A lone tryptophan sits on a helix at one edge of the binding site of this target, a cupin type-2 domain-containing protein from Pseudomonadota. The site also includes a strand rich in charged residues and a C-terminal loop rich in proline and valine.

Target sequence: MSRLNTRTNAGRLGLTLAAAAALSAFAGLSQAQEAKPHAEASHESQSKKSWQAGLRRTDLLRRDLDVSGREVIQVRVDFEPGVASPKHSHPGVEVAFVLEGTFEYQLEGQSPVTLKAGDSLFIPAGTAHVAKNIGGSNASELATYIVQKGSPLVVPEQ

Starting design, an 81-residue minibinder: QEEYTWLDELARSAGGYRAYLLRLARSGQGARMRRIHAVIEEILAAYRRHGDDPEERRLAAELEREFRRIKREVLRAVRRQ

Computed backbone of the complex, before any changes:
């Protein structure tokens, strides 16, 4: 149950189950949040799909460095099949390490590269890039950032 | 450990964006500052209009208001220089 999204019915034994069950589900009123049936994802607009990205980020660590004003951040990023990140940059360097699956990384001004589990890629500070799961299953990367504290970790680009 | 989305990342980073955008504007990169803000607005509008989760739509609308405030503050601060 993810906290930003989330989400349900009171069931009964009954004779004409079909009608009653459909109507009592829901209470977005229920607390915190029983699972609500999702709207059919296949009808999402192209715009929403593009920005939704179908990816999840999980904070793993954050530590100050002994270089003034800098910090190291590690995040695991999980991509559904065929999903690409939005185009973005960071206010510092990134090392991307593929944990599982196959990715294509496109850095601005460079040819695309394909990485598999165990491969690393260095992304220079401020370089716009896209990461895409080009495989048929879920994929994961470990993203390590060395960035200026107080700056936004992710900067959208066009 | 908890999962989060790009929308959540924007929410968590809003204060950092103010300082970053101001730095860009003060360093002669006002065009880039405006482009970044426009992309953020486009992302947030897409979530507000097309999000299938009411909580996501609500968060996106709140962030749209916050980022409009940030843009005004940045532009005002630059004019005072």
């Amino acid at each position: 149950m993810s906290r930003l999204n989330t989400r349900t019915n009171a069931g009964r034994l009954g004779l004409t189950l079909a009608a009653a069950a459909a109507l009592s589900a829901f209470a977005g009123l229920s607390q915190a949040q029983e699972a609500k049936p999702h709207a059919e994802a296949s009808h999402e607009s192209q715009s929403k799909k593009s920005w939704q990205a179908g990816l999840r980020r999980t904070d793993l660590l954050r530590r100050d460095l002994d270089v003034s004003g800098r910090e190291v951040i590690q995040v695991r990023v999980d991509f559904e099949p065929g999903v690409a990140s939005p185009k973005h940059s960071h206010p510092g360097v990134e090392v991307a390490f593929v944990l599982e699956g196959t990715f294509e990384y496109q850095l601005e001004g460079q040819s695309p590269v394909t990485l598999k589990a165990g491969d690393s890629l260095f992304i220079p500070a401020g370089t716009a890039h896209v990461a895409k799961n080009i495989g048929g299953s879920n994929a994961s990367e470990l993203a390590t950032y060395i960035v200026q504290k107080g700056s936004p970790l992710v900067v959208p680009e066009q | 450990q908890e999962e989060y989305t790009w929308l959540d990342e924007l929410a968590r980073s809003a204060g950092g964006y103010r300082a970053y955008l101001l730095r860009l504007a003060r360093s002669g990169q006002g065009a880039r500052m405006r482009r970044i803000h426009a992309v953020i607005e486009e992302i947030l509008a897409a979530y507000r209009r097309h999000g299938d989760d009411p909580e996501e739509r609500r968060l996106a609308a709140e962030l749209e208001r916050e980022f409009r405030r940030i843009k005004r503050e940045v532009l005002r601060a630059v004019r005072r220089q």

The tryptophan is target W51, and the binder's second helix rests against it. The binder's N-terminal loop follows the target strand from R56 to D59, while its first two helices meet the target loop from S151 to Q158. Every structure and effect described here is computed, and none is measured. Each round mutates the best design so far, called the baseline.

## Round 1: S13A and I36L

Should S13A with I36L be considered a gain-of-binding variant? No, it is predicted to lose a great deal of binding.

In the baseline, S13 in the binder's first helix lies against target P152, and I36 in the second meets target V155. Alanine removes a hydroxyl, and leucine moves a side-chain branch. Either could disturb a close fit, but the variant cannot be placed reliably on the target, so the cause stays open.

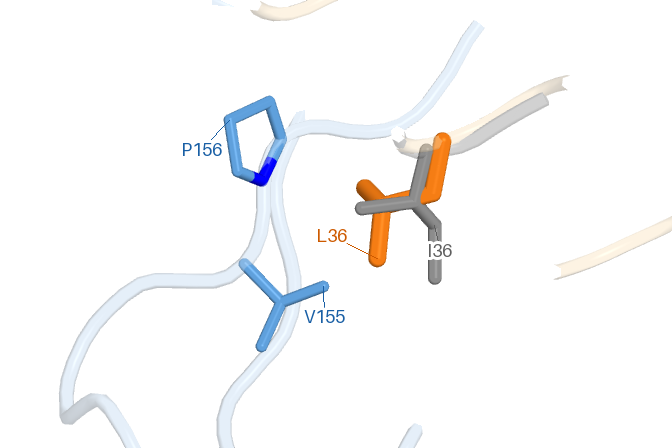
I36L is overlaid on the baseline pose near target V155 and P156, with the old side chain gray, the new one orange and target residues blue. Dashes in these pictures mark polar contacts in a single prediction; the text counts only contacts that most of the models share.

## Round 2: E9R

Is E9R deleterious to binding of the target? Yes, it is predicted to be strongly deleterious.

Binder E9, in the first helix, forms a salt bridge with target R57 and touches target V154. Arginine would put a positive charge beside another, which may explain why no dependable pose emerges.

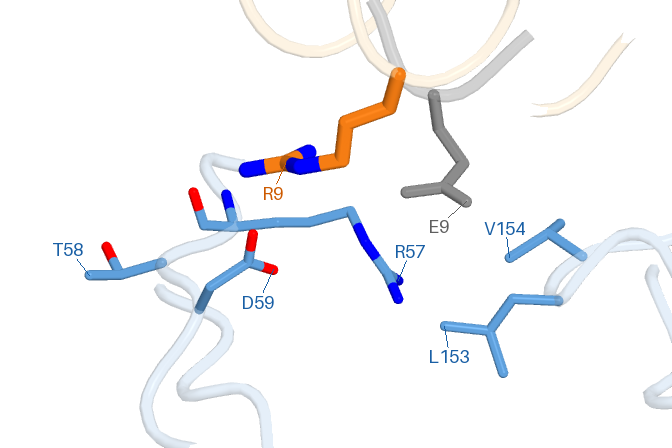
E9R is overlaid on the baseline pose near target R57, D59 and V154.

## Round 3: E9L, R32I and V39L

If E9L, R32I and V39L go into the binder, is the complex more or less stable? It is computed to be much less stable.

The hydrophobic replacements remove the salt bridges from binder E9 to target R57 and from binder R32 to target E157. V39L adds bulk where the second helix meets target P156 and Q158. Lost charge pairing and crowding are both plausible, and the uncertain pose cannot separate them.

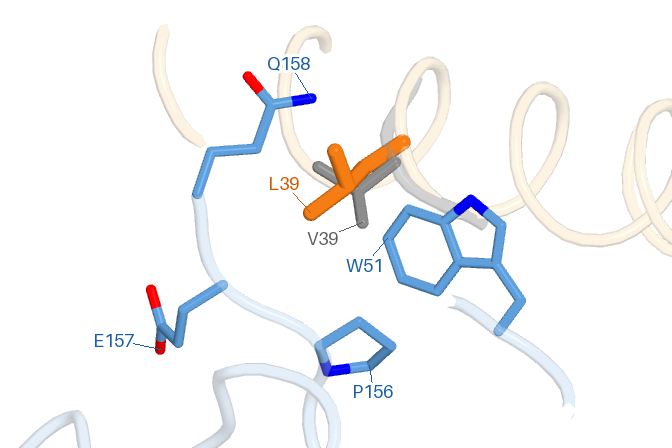
V39L is overlaid on the baseline pose near target P156, E157 and Q158.

## Round 4: E3D, Y4D and Y47A

What's the likely effect of E3D, Y4D and Y47A? A loss in binding is expected.

Binder E3 rests on target R56 near the like-charged D78. Binder Y4 lies along target R57 to D59 and hydrogen bonds to D59, which an aspartate could repel. Binder Y47 touches target W51 and hydrogen bonds to its backbone, beyond an alanine's reach. The variant has no trustworthy pose, so no single mutation can be blamed.

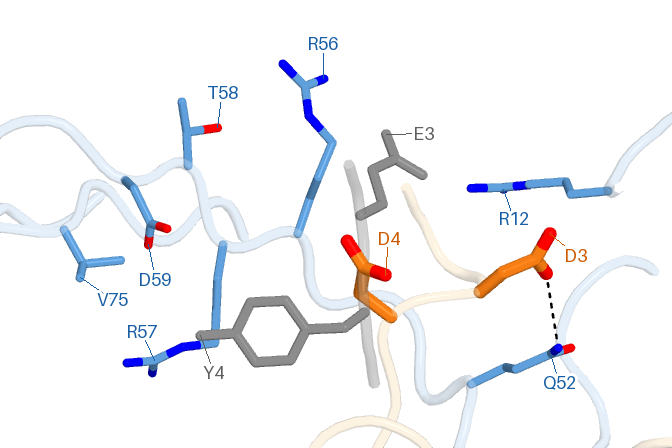
Y4D and E3D are shown with target R56, R57, T58 and D59.

## Round 5: Y4F and D53M

Do Y4F and D53M make a gain-of-binding variant? No, predicted binding falls sharply.

Phenylalanine keeps the ring of binder Y4 but lacks the hydroxyl for a hydrogen bond to target D59. Binder D53, in a loop, only grazes target L4. The hydroxyl is a reasonable suspect, though it is not tested alone and the new contacts are unresolved.

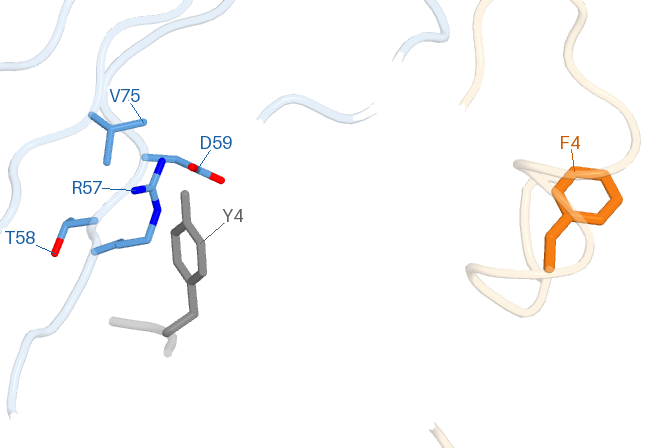
Y4F is overlaid on the baseline pose near target R57, T58 and D59.

## Round 6: Y47E, G51H and E55V

Are Y47E, G51H and E55V together deleterious to binding? Yes, severely so in the prediction.

Binder G51 only brushes target K48, and binder E55, in the third helix, has no lasting contact. Y47E takes an aromatic partner away from target W51. As in round 4, that loss may contribute, but other mutations accompany it and the binder's placement is uncertain.

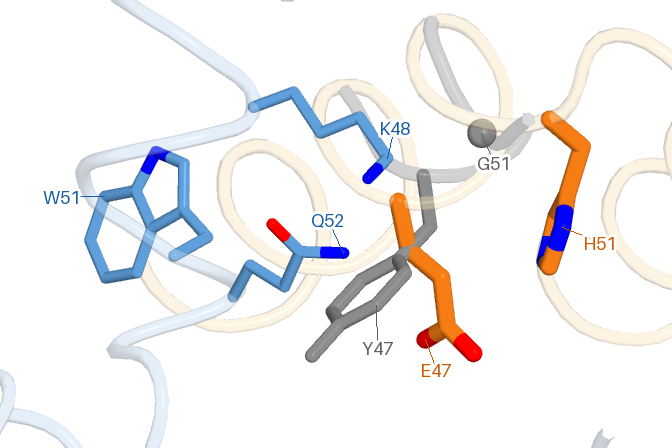
Y47E and G51H are overlaid on the baseline pose near target K48, W51 and Q52.

## Round 7: R32E

With R32E in the binder, is the complex more or less stable? It is modelled as less stable.

Binder R32, in the second helix, pairs with target E157. Glutamate probably turns that attraction into repulsion, and no convincing bound arrangement is found.

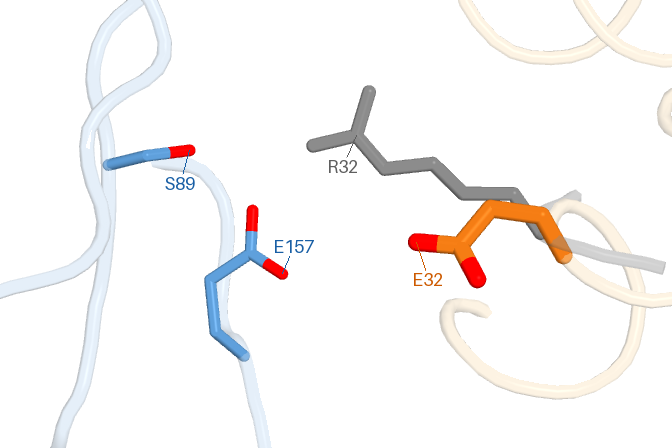
R32E is overlaid on the baseline pose near target S89 and E157.

## Round 8: L10F

What's the likely effect of L10F? The prediction is a large loss in binding.

Binder L10, in the first helix, makes only glancing contact with target P156. A bulky ring may not fit there, or may disturb the binder's own packing. Without a reliable pose, both remain guesses.

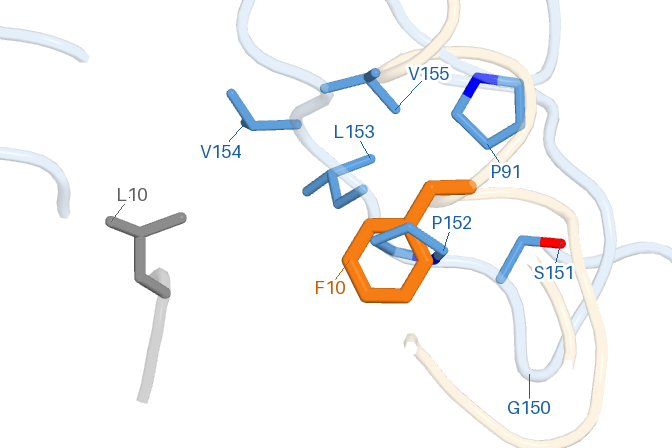
L10F is overlaid on the baseline pose near target P152, V154 and V155.

## Round 9: D8Q, R32Q and P54M

Should D8Q, R32Q and P54M count as a gain-of-binding combination? No, it loses heavily in computed binding.

Binder D8 and P54 have no consistent target partners, while R32Q gives up the salt bridge to target E157. The variant's pose is unsettled, but the result agrees with rounds 3 and 7 in suggesting that a positive charge is useful here.

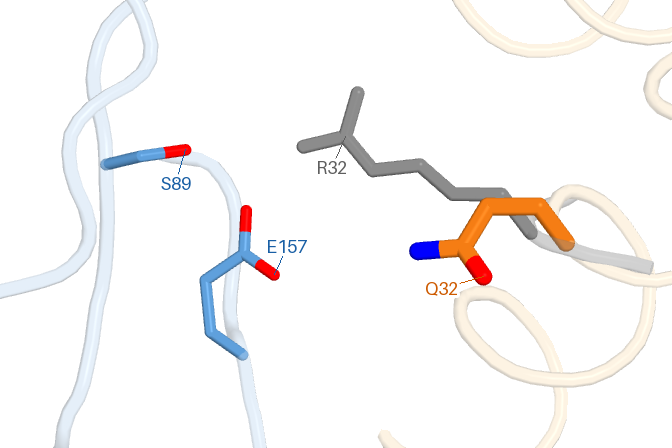
R32Q is overlaid on the baseline pose near target S89 and E157.

## Round 10: E2D, E9R and I36Y

Is the combination of E2D, E9R and I36Y deleterious? Yes, it is expected to be very damaging to binding.

Binder E2 only skims target R57 and T58, and I36Y puts a large ring where isoleucine meets target V155. No clear pose results. E9R is already costly alone, so little can be learned about its companions. The starting design remains the baseline.

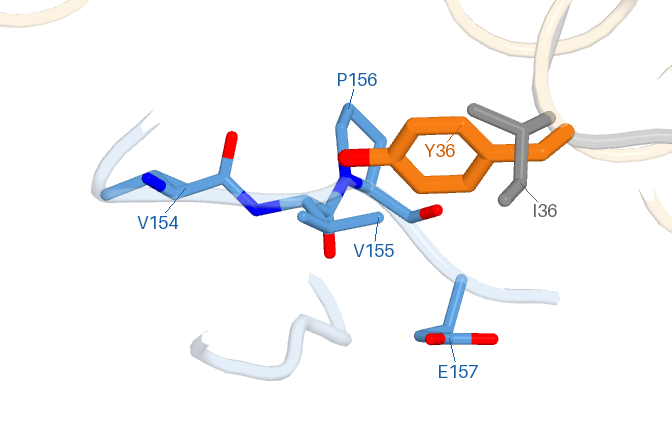
I36Y is overlaid on the baseline pose near target V154 to E157.

## Round 11: V39A, H50N and D52E

If V39A, H50N and D52E go into the binder, is the complex more or less stable? It is predicted to be much more stable, and all three enter the baseline.

Binder A39 keeps valine's contact with target P156 and meets E157 in place of Q158. Binder H50 leans on target K48, whereas N50 only brushes K48 and Q52. D52E loses the salt bridge to target K48.

The pose shifts. Binder L10 settles onto target P156, binder I43 reaches target P86, and binder R32 hydrogen bonds to the backbone of target G126. A smaller residue at 39 may let the helices seat better, though the gain belongs to the three mutations jointly.

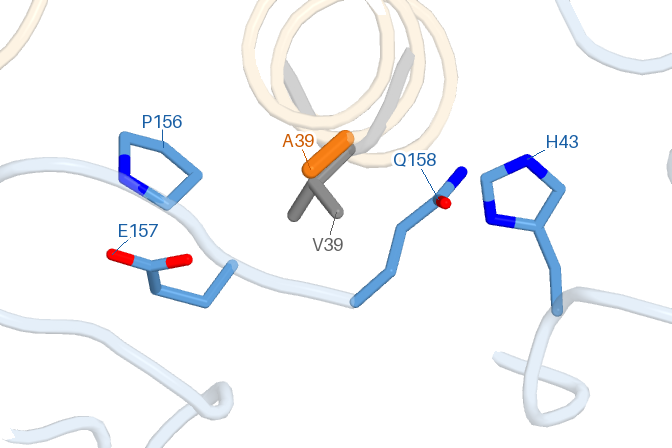
V39A is shown near target P156, E157 and Q158, with the old binder overlaid on the new pose.

## Round 12: L10S

What's the likely effect of L10S? A steep loss in binding is predicted.

Binder L10 now rests on target P156. Small, polar serine would give up that hydrophobic contact, and the variant finds no secure pose. Together with L10F on the earlier baseline, this suggests that both the size and the nonpolar character of leucine matter.

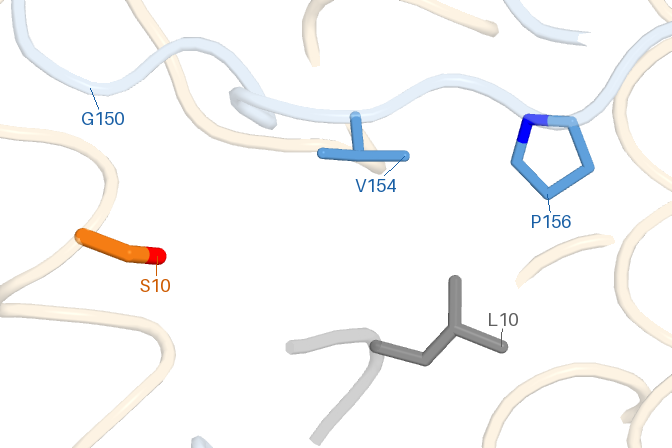
L10S is overlaid on the baseline pose near target G150, V154 and P156.

## Round 13: E55F and K71N

Is E55F with K71N a gain-of-binding variant? No, it is computed to bind far less well.

Both positions lie in the binder's third helix without persistent target contacts, yet the variant cannot be placed with confidence. The contacts do not explain this, although an effect on the binder's own fold is possible.

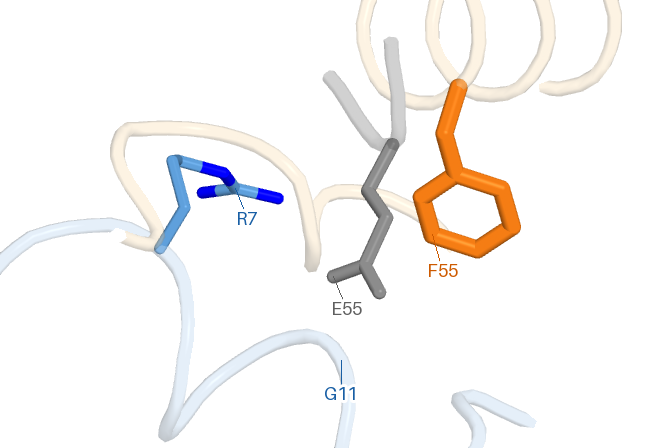
E55F is overlaid on the baseline pose with target R7 and G11.

## Round 14: G51S and E56Q

Are G51S and E56Q deleterious to binding? No, the pair is predicted to be advantageous and joins the baseline.

Binder position 51, in the loop after the second helix, grazes target Q52 before and after. Binder position 56 has no regular target partner in either form. The pose shifts, and binder R32 loses hydrogen bonds to target S89 and the G126 backbone. These changes offer no evident reason for the gain.

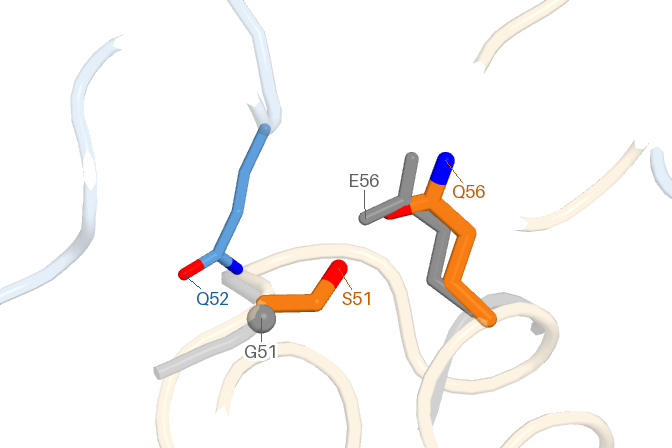
E56Q and G51S are shown with target Q52, with the old binder overlaid on the new pose.

## Round 15: E9Y

With E9Y in the binder, is the complex more or less stable? It is computed to be more stable, and E9Y is carried forward.

In this baseline, binder E9 touches target V154 but no longer pairs with R57. Tyrosine keeps the V154 contact and adds a hydrogen bond to the backbone of target L153. Its ring and hydroxyl plausibly suit a loop that offers both nonpolar side chains and an accessible backbone.

Elsewhere, binder W6 trades target P156 for L55, binder R23 hydrogen bonds to the backbone of target G150, and binder N50 meets target K49. Binder R12 is no longer close to the like-charged target R62, while binder A46 loses a backbone hydrogen bond to target Q52.

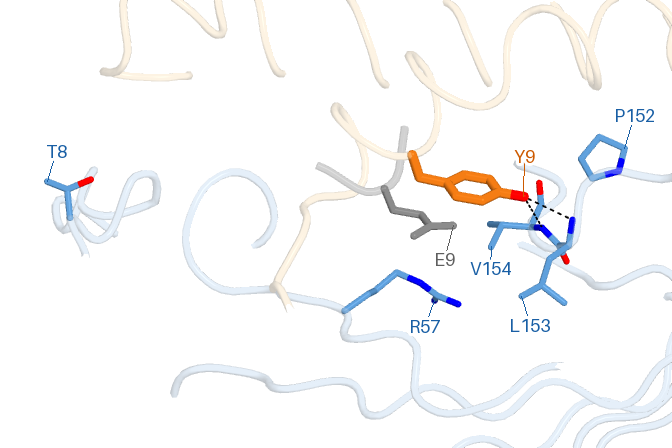
E9Y is shown with target R57, L153 and V154.

## Round 16: A14F, A39G and E41L

What's the likely effect of A14F, A39G and E41L? A loss in binding is expected, so the baseline stands.

Binder positions 14 and 41 have no sustained target contact before or after. Binder A39 sits against target P156 and E157, whereas glycine only skims P156 and Q158. Losing the methyl group may loosen the fit or the helix, though A39G is not tested alone. A new salt bridge from binder E3 to target R56 and a contact from binder E42 to target Q158 do not compensate.

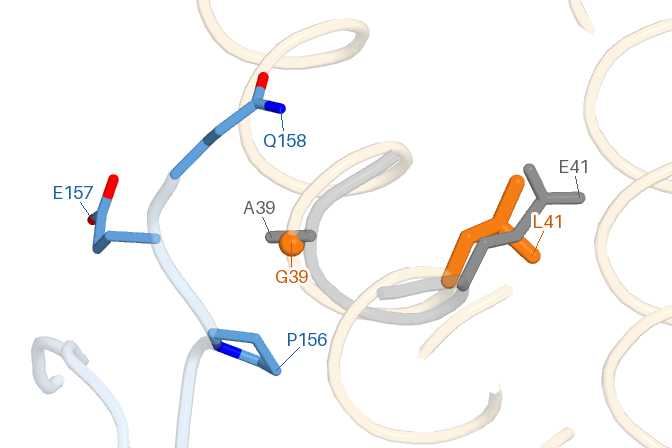
A39G and E41L are shown with target P156, E157 and Q158.

## Round 17: Y9F, I43Y and N50D

Should Y9F, I43Y and N50D be considered a gain-of-binding set? No, it loses predicted binding and is not kept.

Binder F9 touches target L153 and V154 but loses the hydrogen bond to L153. Binder Y43 keeps isoleucine's contacts with target W51, P86 and P156, adding hydrogen bonds to the K87 and E157 backbones. Binder D50 still meets target K49, while binder A46 leaves target W51 and regains its bond to Q52.

Added hydrogen bonds therefore do not guarantee a gain. The missing hydroxyl at 9 or the bulk at 43 may outweigh them, and N50D could also contribute.

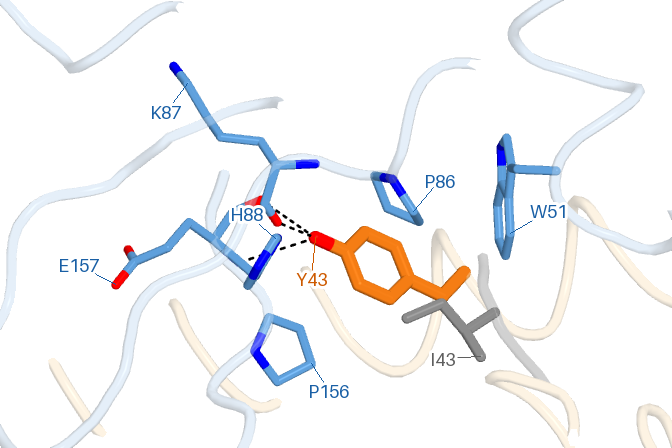
I43Y is shown with target W51, P86, K87, P156 and E157.

## What the predictions favor

The best design overall comes from round 15. It carries E9Y, V39A, H50N, G51S, D52E and E56Q, and is predicted to bind far better than the start.

Final sequence: QEEYTWLDYLARSAGGYRAYLLRLARSGQGARMRRIHAAIEEILAAYRRNSEDPEQRRLAAELEREFRRIKREVLRAVRRQ

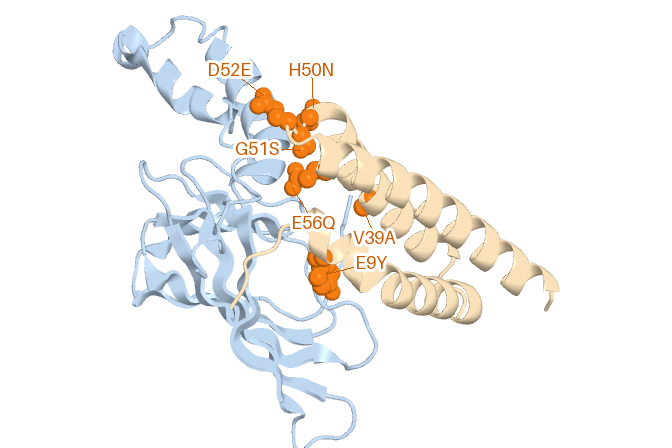
The final complex is shown with the target pale blue, the binder pale orange and the side chains that differ from the start as orange spheres.

The predictions favor a closely fitted, largely nonpolar surface around target P152 to P156. Binder L10, Y17, Y20, I36, A39, I40 and I43 supply it, with leucine preferred at 10 and the small alanine apparently suited to 39. Polar groups complete the fit: binder Y9, Y17 and R23 hydrogen bond to the loop's backbone, and a positive residue at 32 pairs with target E157.

Along the target strand, the best design keeps binder Y4, with its ring against R57 to D59 and its hydrogen bond to D59. Binder W6 spans target L55, P86, H88 and V154, while binder I43, A46 and Y47 provide nonpolar and aromatic partners for target W51. These roles rest on modelled contacts and combined mutations, so they are less certain.

The clearest things to avoid are arginine at binder position 9, a negative charge at 32, and either a bulky ring or a small polar residue at 10. More tentatively, the predictions disfavor glycine or leucine at 39 and the loss of tyrosine at 4 or 47. Even third-helix positions that do not contact the target cannot be assumed free to change.